# Mutating a nanobody against a pyridoxamine 5'-phosphate oxidase family protein

The starting design is a nanobody (VHH) that sits across two helices of its target, a pyridoxamine 5'-phosphate oxidase family protein from Gemmatimonadota. All structures and changes in binding here are predicted, not measured.

Target: MATPRPVFRELSTDECITLLHRHNVGRMAISHRDRIELVPIHYVYDDGWLYGRTAVGTKIEMVSHNRWVAFEVDEVRDVFDWASVVVKGGLYLLRKDGSAQEKAVYDKGVSLVRTIIPEALTPDDPVPERALLFRIHADELSGRAASPGS

Starting nanobody: EVQLQASGGGFVQPGGSLRLSCAASGYPISYLNVGWFRQAPGKEREFVSAIFRGPKDETYYADSVKGRFTISRDNSKNTVYLQMNSLRAEDTATYYCAPGAGYNGMRDPSRYKYWGQGTQVTVSS

Predicted starting complex, target first:
């Protein structure tokens, strides 16, 4: 008898959001002038936004010229047993000292990041150079999954 | 700083029910994934149940409690509940709740950093 064929499908929006909530490490793609940077990022998804932090450097310079990024999160169990979500949208730095609304968003971002890195932005921060908070708007969500045949 | 406090333990006969509470302070419970663990005397801490954030909360159970225990979240009370039905002597333990490890480590107590006080559940005739 032939081996059952694997099944490939698109994820619903709710399934994409479920995957984004399950995990806290993804891969962010940033482009500028025919160059692409792909970097692992700690993140927390909440209500249409991915919150994260980064260091001052090349990534921030590239974003100042092109804020449109892609972000990917996955679960991989086996070659035909996986799910992947791609988020596309604009990346925005969060301002501690802006308007009241901007400060509220910054404070929320700090709280969310601290759910996975409690010492973030404290004297005990394990990665103190990553002092710039950002969020990515999930303008586009798309997901795919593979599952084994029956 | 996230602090979760487990409560609601007690003495119950086999077949009885209890509801445990895991109340959050310092953060909205809606920001957290929450795991329940238990530890019987002389045994290691073992996974019982977890609830993950999502469009619908995603719930997970150890095989030994599936069908008997139900985890839920009430954001208005800033609390996660563990409803324990059809209790057995083997469910006797101190029960703990802790703020979330990631999906891949939800069953591993070493992946949780902040443990509150436990609450004792004793199932005995």
């Amino acid at each position: 008898m032939a081996t059952p064929r694997p099944v490939f499908r698109e994820l619903s929006t709710d399934e994409c959001i479920t995957l984004l909530h399950r995990h806290n490490v993804g891969r962010m793609a940033i482009s500028h002038r025919d160059r692409i940077e792909l970097v692992p990022i700690h993140y927390v998804y909440d209500d249409g936004w991915l919150y994260g932090r980064t260091a001052v450097g090349t990534k921030i310079e590239m974003v100042s010229h092109n804020r449109w990024v892609a972000f990917e999160v996955d679960e991989v169990r086996d070659v035909f047993d996986w799910a992947s979500v791609v988020v596309k949208g604009g990346l925005y730095l969060l301002r501690k000292d802006g308007s009241a609304q901007e400060k509220a968003v910054y404070d929320k971002g700090v709280s969310l990041v601290r759910t996975i890195i409690p010492e973030a932005l404290t004297p005990d921060d394990p990665v103190p150079e990553r002092a710039l908070l950002f969020r990515i708007h999930a303008d586009e969500l798309s997901g795919r999954a593979a599952s084994p045949g029956s | 700083e996230v602090q979760l406090q487990a409560s609601g333990g007690g003495f119950v006969q086999p077949g009885g029910s209890l509801r445990l509470s895991c109340a959050a302070s310092g953060y909205p419970i809606s920001y957290l994934n929450v795991g329940w663990f238990r530890q019987a005397p002389g045994k290691e801490r073992e996974f019982v149940s977890a609830i993950f954030r999502g469009p619908k909360d995603e719930t997970y159970y150890a095989d030994s409690v599936k069908g008997r225990f139900t985890i839920s979240r009430d954001n208005s009370k800033n609390t996660v509940y563990l409803q324990m039905n059809s209790l057995r002597a083997e469910d006797t333990a101190t029960y703990y709740c802790a703020p979330g490890a990631g999906y891949n480590g939800m069953r591993d107590p070493s992946r949780y950093k902040y443990w509150g006080q436990g609450t004792q559940v004793t199932v005995s005739s």

Numbering is sequential along each chain. In CDR1, Tyr27 and Tyr31 rest on the target helix bearing Ser111, Leu112 and Thr115. CDR2 covers the helix running from target Asp14 to Arg22, while its Arg53 reaches target Tyr45 and Asp46. In CDR3, Tyr103 lies against target Arg22, and Tyr114 against target Pro118.

Each candidate is built on and compared with the template, meaning the best design so far.

## Tyr27Arg/Gly54Pro

Tyr27Arg/Gly54Pro is predicted to be strongly unfavorable for binding. Tyr27 lies on target Ser111 and Thr115 in the template, and CDR2's Gly54 grazes target His21. The candidate has no reliable pose, so either the lost ring or the stiffened loop could be responsible.

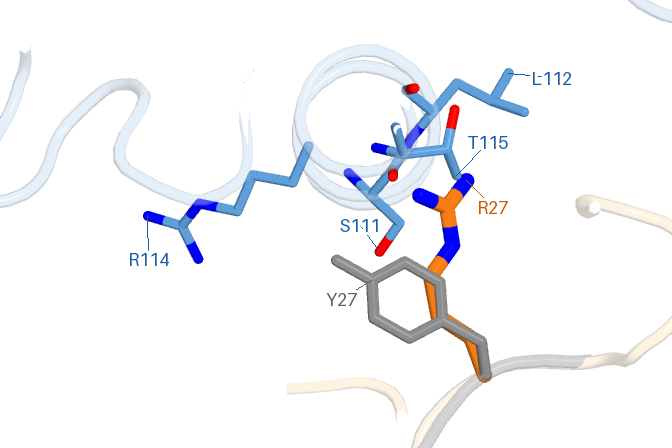
Tyr27Arg overlaid on the template's pose near target Ser111, Leu112, Arg114 and Thr115, with the old side chain gray, the new one orange and target residues blue. The close-ups each come from a single predicted structure, whose polar contacts are dashed; some don't hold up in repeat predictions, and the text doesn't count them.

## Tyr27Arg/Tyr103Leu

Tyr27Arg/Tyr103Leu produces much looser predicted binding than the template. Besides Tyr27, it removes the ring that contacts target Arg22, His23 and Glu75. Again the binder cannot be placed with confidence. Both candidates put arginine near target Arg114, a possible charge clash, but neither isolates it.

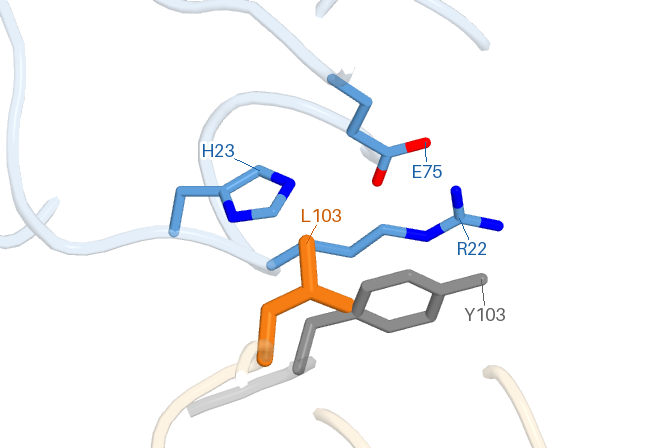
Tyr103Leu overlaid on the template's pose near target Arg22, His23 and Glu75.

## Gly100Val/Pro109Ala

Gly100Val/Pro109Ala is expected to strengthen the complex greatly, and becomes the template. Neither CDR3 position has a steady target contact before or after. Elsewhere, Asn33 gains a hydrogen bond to the backbone of target His21, Phe52 settles against target Arg22, and Ala101's backbone bonds to target Asn24, although Tyr103 leaves target His23. The pair may favor a better-fitting loop shape, but neither mutation can be credited alone.

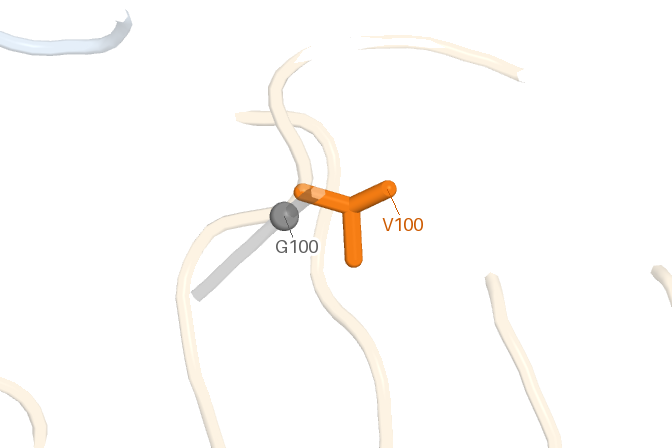
Gly100Val, with no target residue close enough to draw.

## Ser30Arg/Arg107Tyr

After Ser30Arg/Arg107Tyr, the binder shows a large loss in predicted affinity. Neither Ser30 in CDR1 nor Arg107 in CDR3 steadily touches the target in the template, and the candidate has no dependable pose. The contacts do not explain this result.

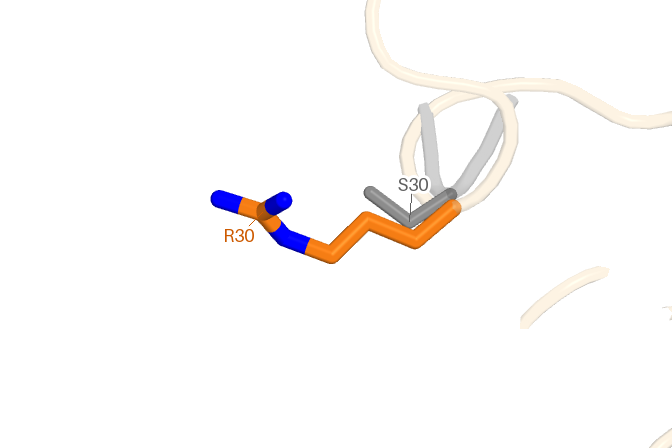
Ser30Arg, with no target residue within drawing range.

## Gly54Thr/Tyr114Phe

Gly54Thr/Tyr114Phe is computed to be unfavorable for binding. Thr54 adds packing on target Thr18 and His21. However, the template's Tyr114 contacts target Pro118 and Glu119 and hydrogen-bonds to the latter, whereas Phe114, lacking the hydroxyl, holds neither. Asn33's bond and Pro55's contact with target Asp14 also disappear, so the losses plausibly outweigh the new packing.

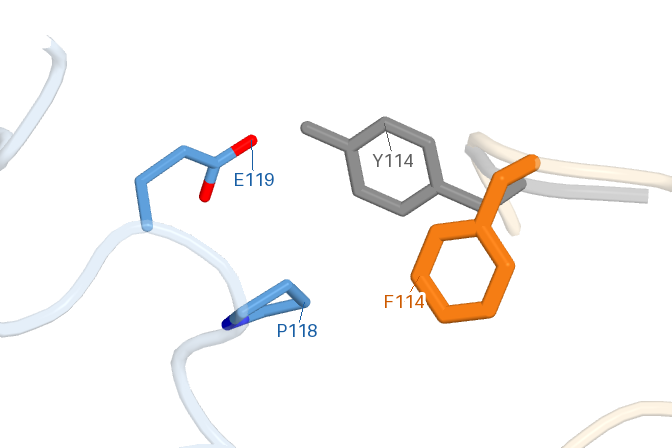
Tyr114Phe beside target Pro118 and Glu119.

## Arg53His/Tyr114Arg

Arg53His/Tyr114Arg gives far looser modelled binding, with no trustworthy pose. In the template, Arg53 forms a salt bridge with target Asp46 and hydrogen bonds to target His21 and the Tyr45 backbone. Histidine is shorter and mostly uncharged, so it probably cannot sustain that network, though losing Tyr114's ring may matter too.

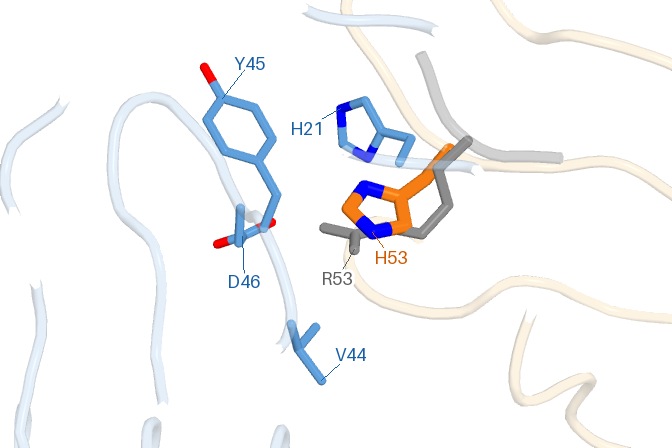
Arg53His near target His21, Val44, Tyr45 and Asp46.

## Tyr27Trp

Tyr27Trp is expected to weaken the complex. Tryptophan still covers target Ser111 and Thr115 but lacks tyrosine's hydrogen bond to the target Ser111 backbone. Asn33 and Arg53 also lose their bonds to target His21, suggesting that the larger ring shifts the binder. Being aromatic is apparently not enough here.

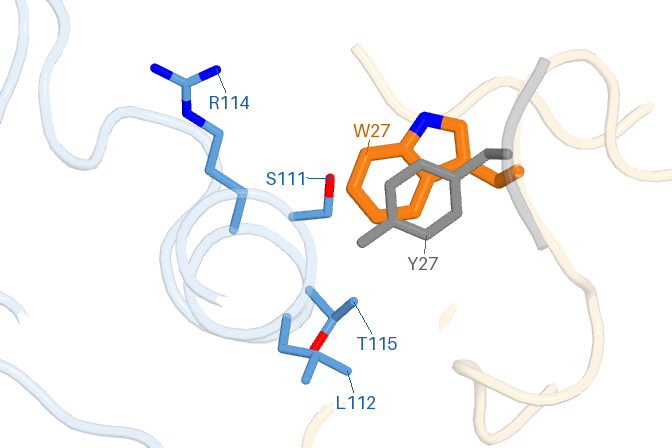
Tyr27Trp near target Ser111, Leu112, Arg114 and Thr115.

## Ala101Met/Tyr103Thr

With Ala101Met/Tyr103Thr, predicted affinity falls sharply. Met101 still touches target Ile116, but the backbone bond to target Asn24 is gone. Thr103 retains both the backbone bond and the packing with target Arg22. Methionine's bulk may displace the loop, or threonine may cover less surface than the ring.

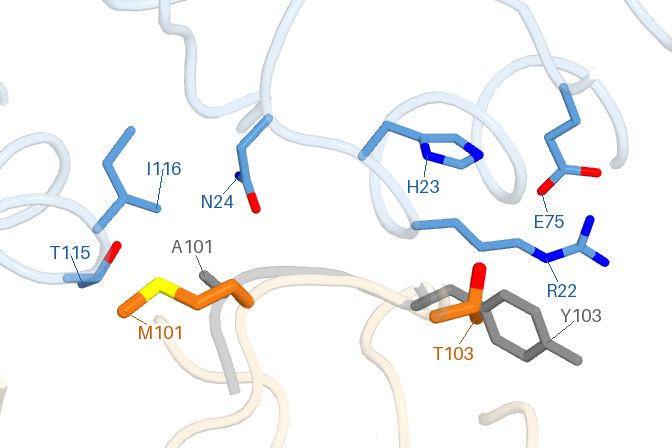
Ala101Met/Tyr103Thr near target Arg22, His23, Asn24, Glu75, Thr115 and Ile116.

## Asp108Leu/Arg111Gly

Asp108Leu/Arg111Gly is modelled as highly unfavorable for binding. Neither CDR3 position engages the target steadily in either design, so the contacts offer no explanation. These charged residues might support the loop's own structure.

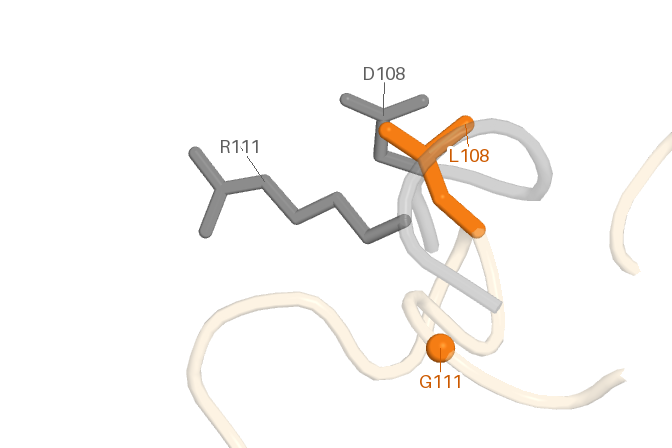
Asp108Leu/Arg111Gly, with no target residue near enough to show.

## Pro55Val/Asp108Val

Pro55Val/Asp108Val produces much looser predicted binding. Valine keeps proline's contacts with target Asp14 and Ile17, and binder position 108 still has no steady partner. Tyr103 regains target His23, but Asn33 loses its bond and Ala101 leaves target Asn24 and Ile116. Either mutation could be altering a loop's shape.

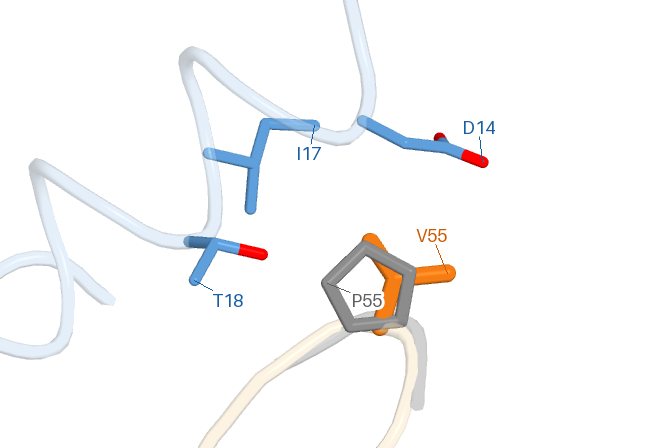
Pro55Val beside target Asp14, Ile17 and Thr18.

## Asn33Gly/Phe52Met

Asn33Gly/Phe52Met should weaken the complex, according to the prediction. Glycine has no side chain to bond with the target His21 backbone, and methionine does not reproduce the ring's packing on target Arg22. Pro55 picks up target Thr18, but Arg53's bond to target His21 and both of Ala101's contacts go, suggesting a looser fit at the center.

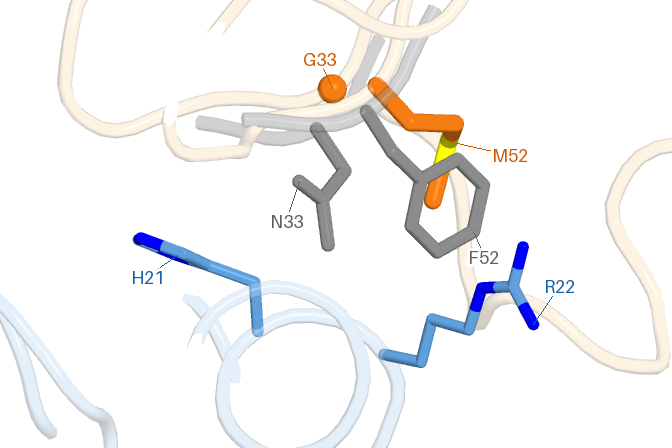
Phe52Met/Asn33Gly near target His21 and Arg22.

## Leu32Tyr

Leu32Tyr brings a gain in predicted affinity and is carried forward as the template. Both side chains at this CDR1 position rest on target Thr115. Framework Gln3 gains a hydrogen bond to the target Arg114 backbone. Meanwhile, Tyr27 gives up target Thr115 and its bond to the Ser111 backbone, and Arg53 its bond to target His21. The broader ring may seat CDR1 better on the helix, though the contacts alone do not settle this.

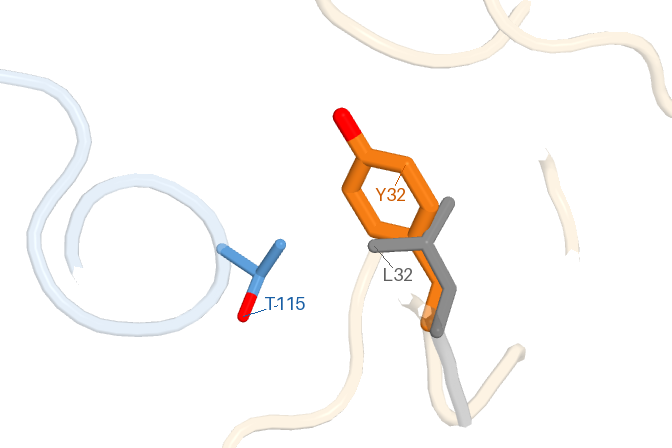
Leu32Tyr beside target Thr115.

## Phe52Tyr/Asn104Gln

Phe52Tyr/Asn104Gln is predicted to be unfavorable for binding. Tyr52 still lies on target Arg22, while Gln104 loses asparagine's slight touch on target His23. The backbone bond to target Asn24 passes from Ala101 to Gly102, and Tyr103 trades its backbone bond with target Arg22 for packing on target His23 and Glu75. CDR3 seems to slip into a less useful position.

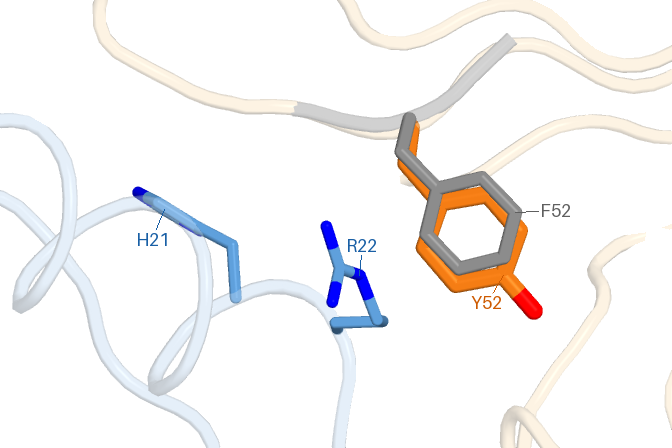
Phe52Tyr near target His21 and Arg22.

## Phe52Gly/Tyr103Pro

Phe52Gly/Tyr103Pro gives far looser computed binding and no reliable pose. It removes both rings that lie on target Arg22. Proline also has no backbone NH to donate, which could disrupt the backbone pairing with that residue.

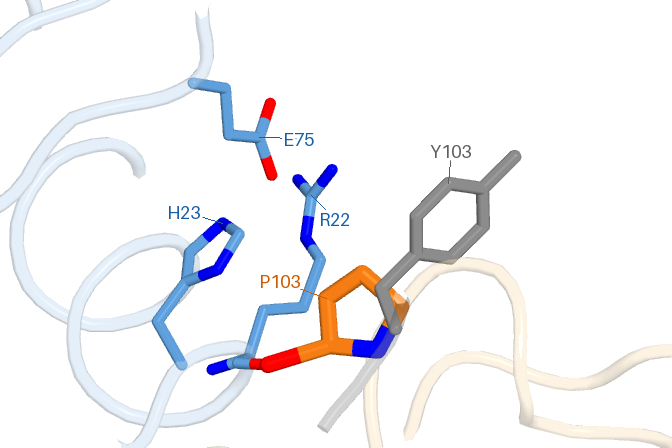
Tyr103Pro near target Arg22, His23 and Glu75.

## Asn33Tyr

Asn33Tyr is expected to weaken the complex severely. Tyrosine keeps the bond to the target His21 backbone and adds packing and another bond to that residue. Gln3 also gains target Pro118, and Tyr103 target His23. Yet Ala101 loses target Asn24 and Ile116, and Tyr103 loses its backbone bond to target Arg22. The ring probably wins local contacts by pushing CDR3 out of place.

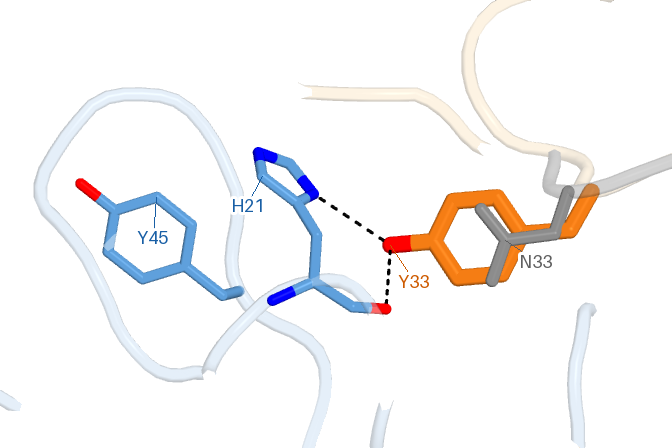
Asn33Tyr near target His21 and Tyr45.

## The overall best design

The best design carries Leu32Tyr/Gly100Val/Pro109Ala. It has a confidently modelled interface and is predicted to bind far better than the start.

Final nanobody: EVQLQASGGGFVQPGGSLRLSCAASGYPISYYNVGWFRQAPGKEREFVSAIFRGPKDETYYADSVKGRFTISRDNSKNTVYLQMNSLRAEDTATYYCAPVAGYNGMRDASRYKYWGQGTQVTVSS

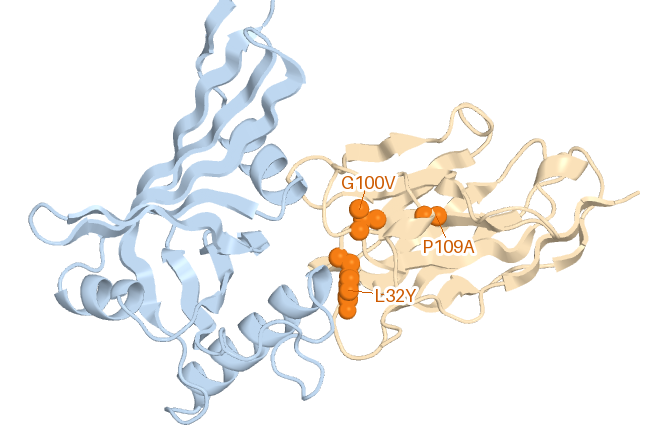
The final complex, with the target pale blue, the binder pale orange and side chains that differ from the start as orange spheres.

## What this target wants from a binder

Around target His21, Arg22 and Asn24, the predictions favor a compact hydrogen-bonding Asn33, the rings of Phe52 and Tyr103, and a small Ala101, with the CDR3 backbone bonded to the target. Nearby, Pro55 rests on target Asp14 and Ile17.

On the other helix, they favor tyrosines at binder positions 27, 31 and 32, which together cover target Lys108, Ser111, Leu112, Arg114 and Thr115. Binder Tyr114 supplies a ring and a hydroxyl for target Pro118 and Glu119. Complementary charges complete the interface: Arg53 pairs with target Asp46, Glu58 with target Arg22, and Lys113 with target Glu119.

The predictions also favor Val100 with Ala109, apparently for loop shape. They argue against tryptophan at binder position 27, tyrosine at 33, and stripping the rings from target Arg22. Be cautious with the binder's Asp108 and Arg111 too, although those were only changed in paired mutations. Above all, avoid extra local contacts that cost CDR3 its backbone hydrogen bonds.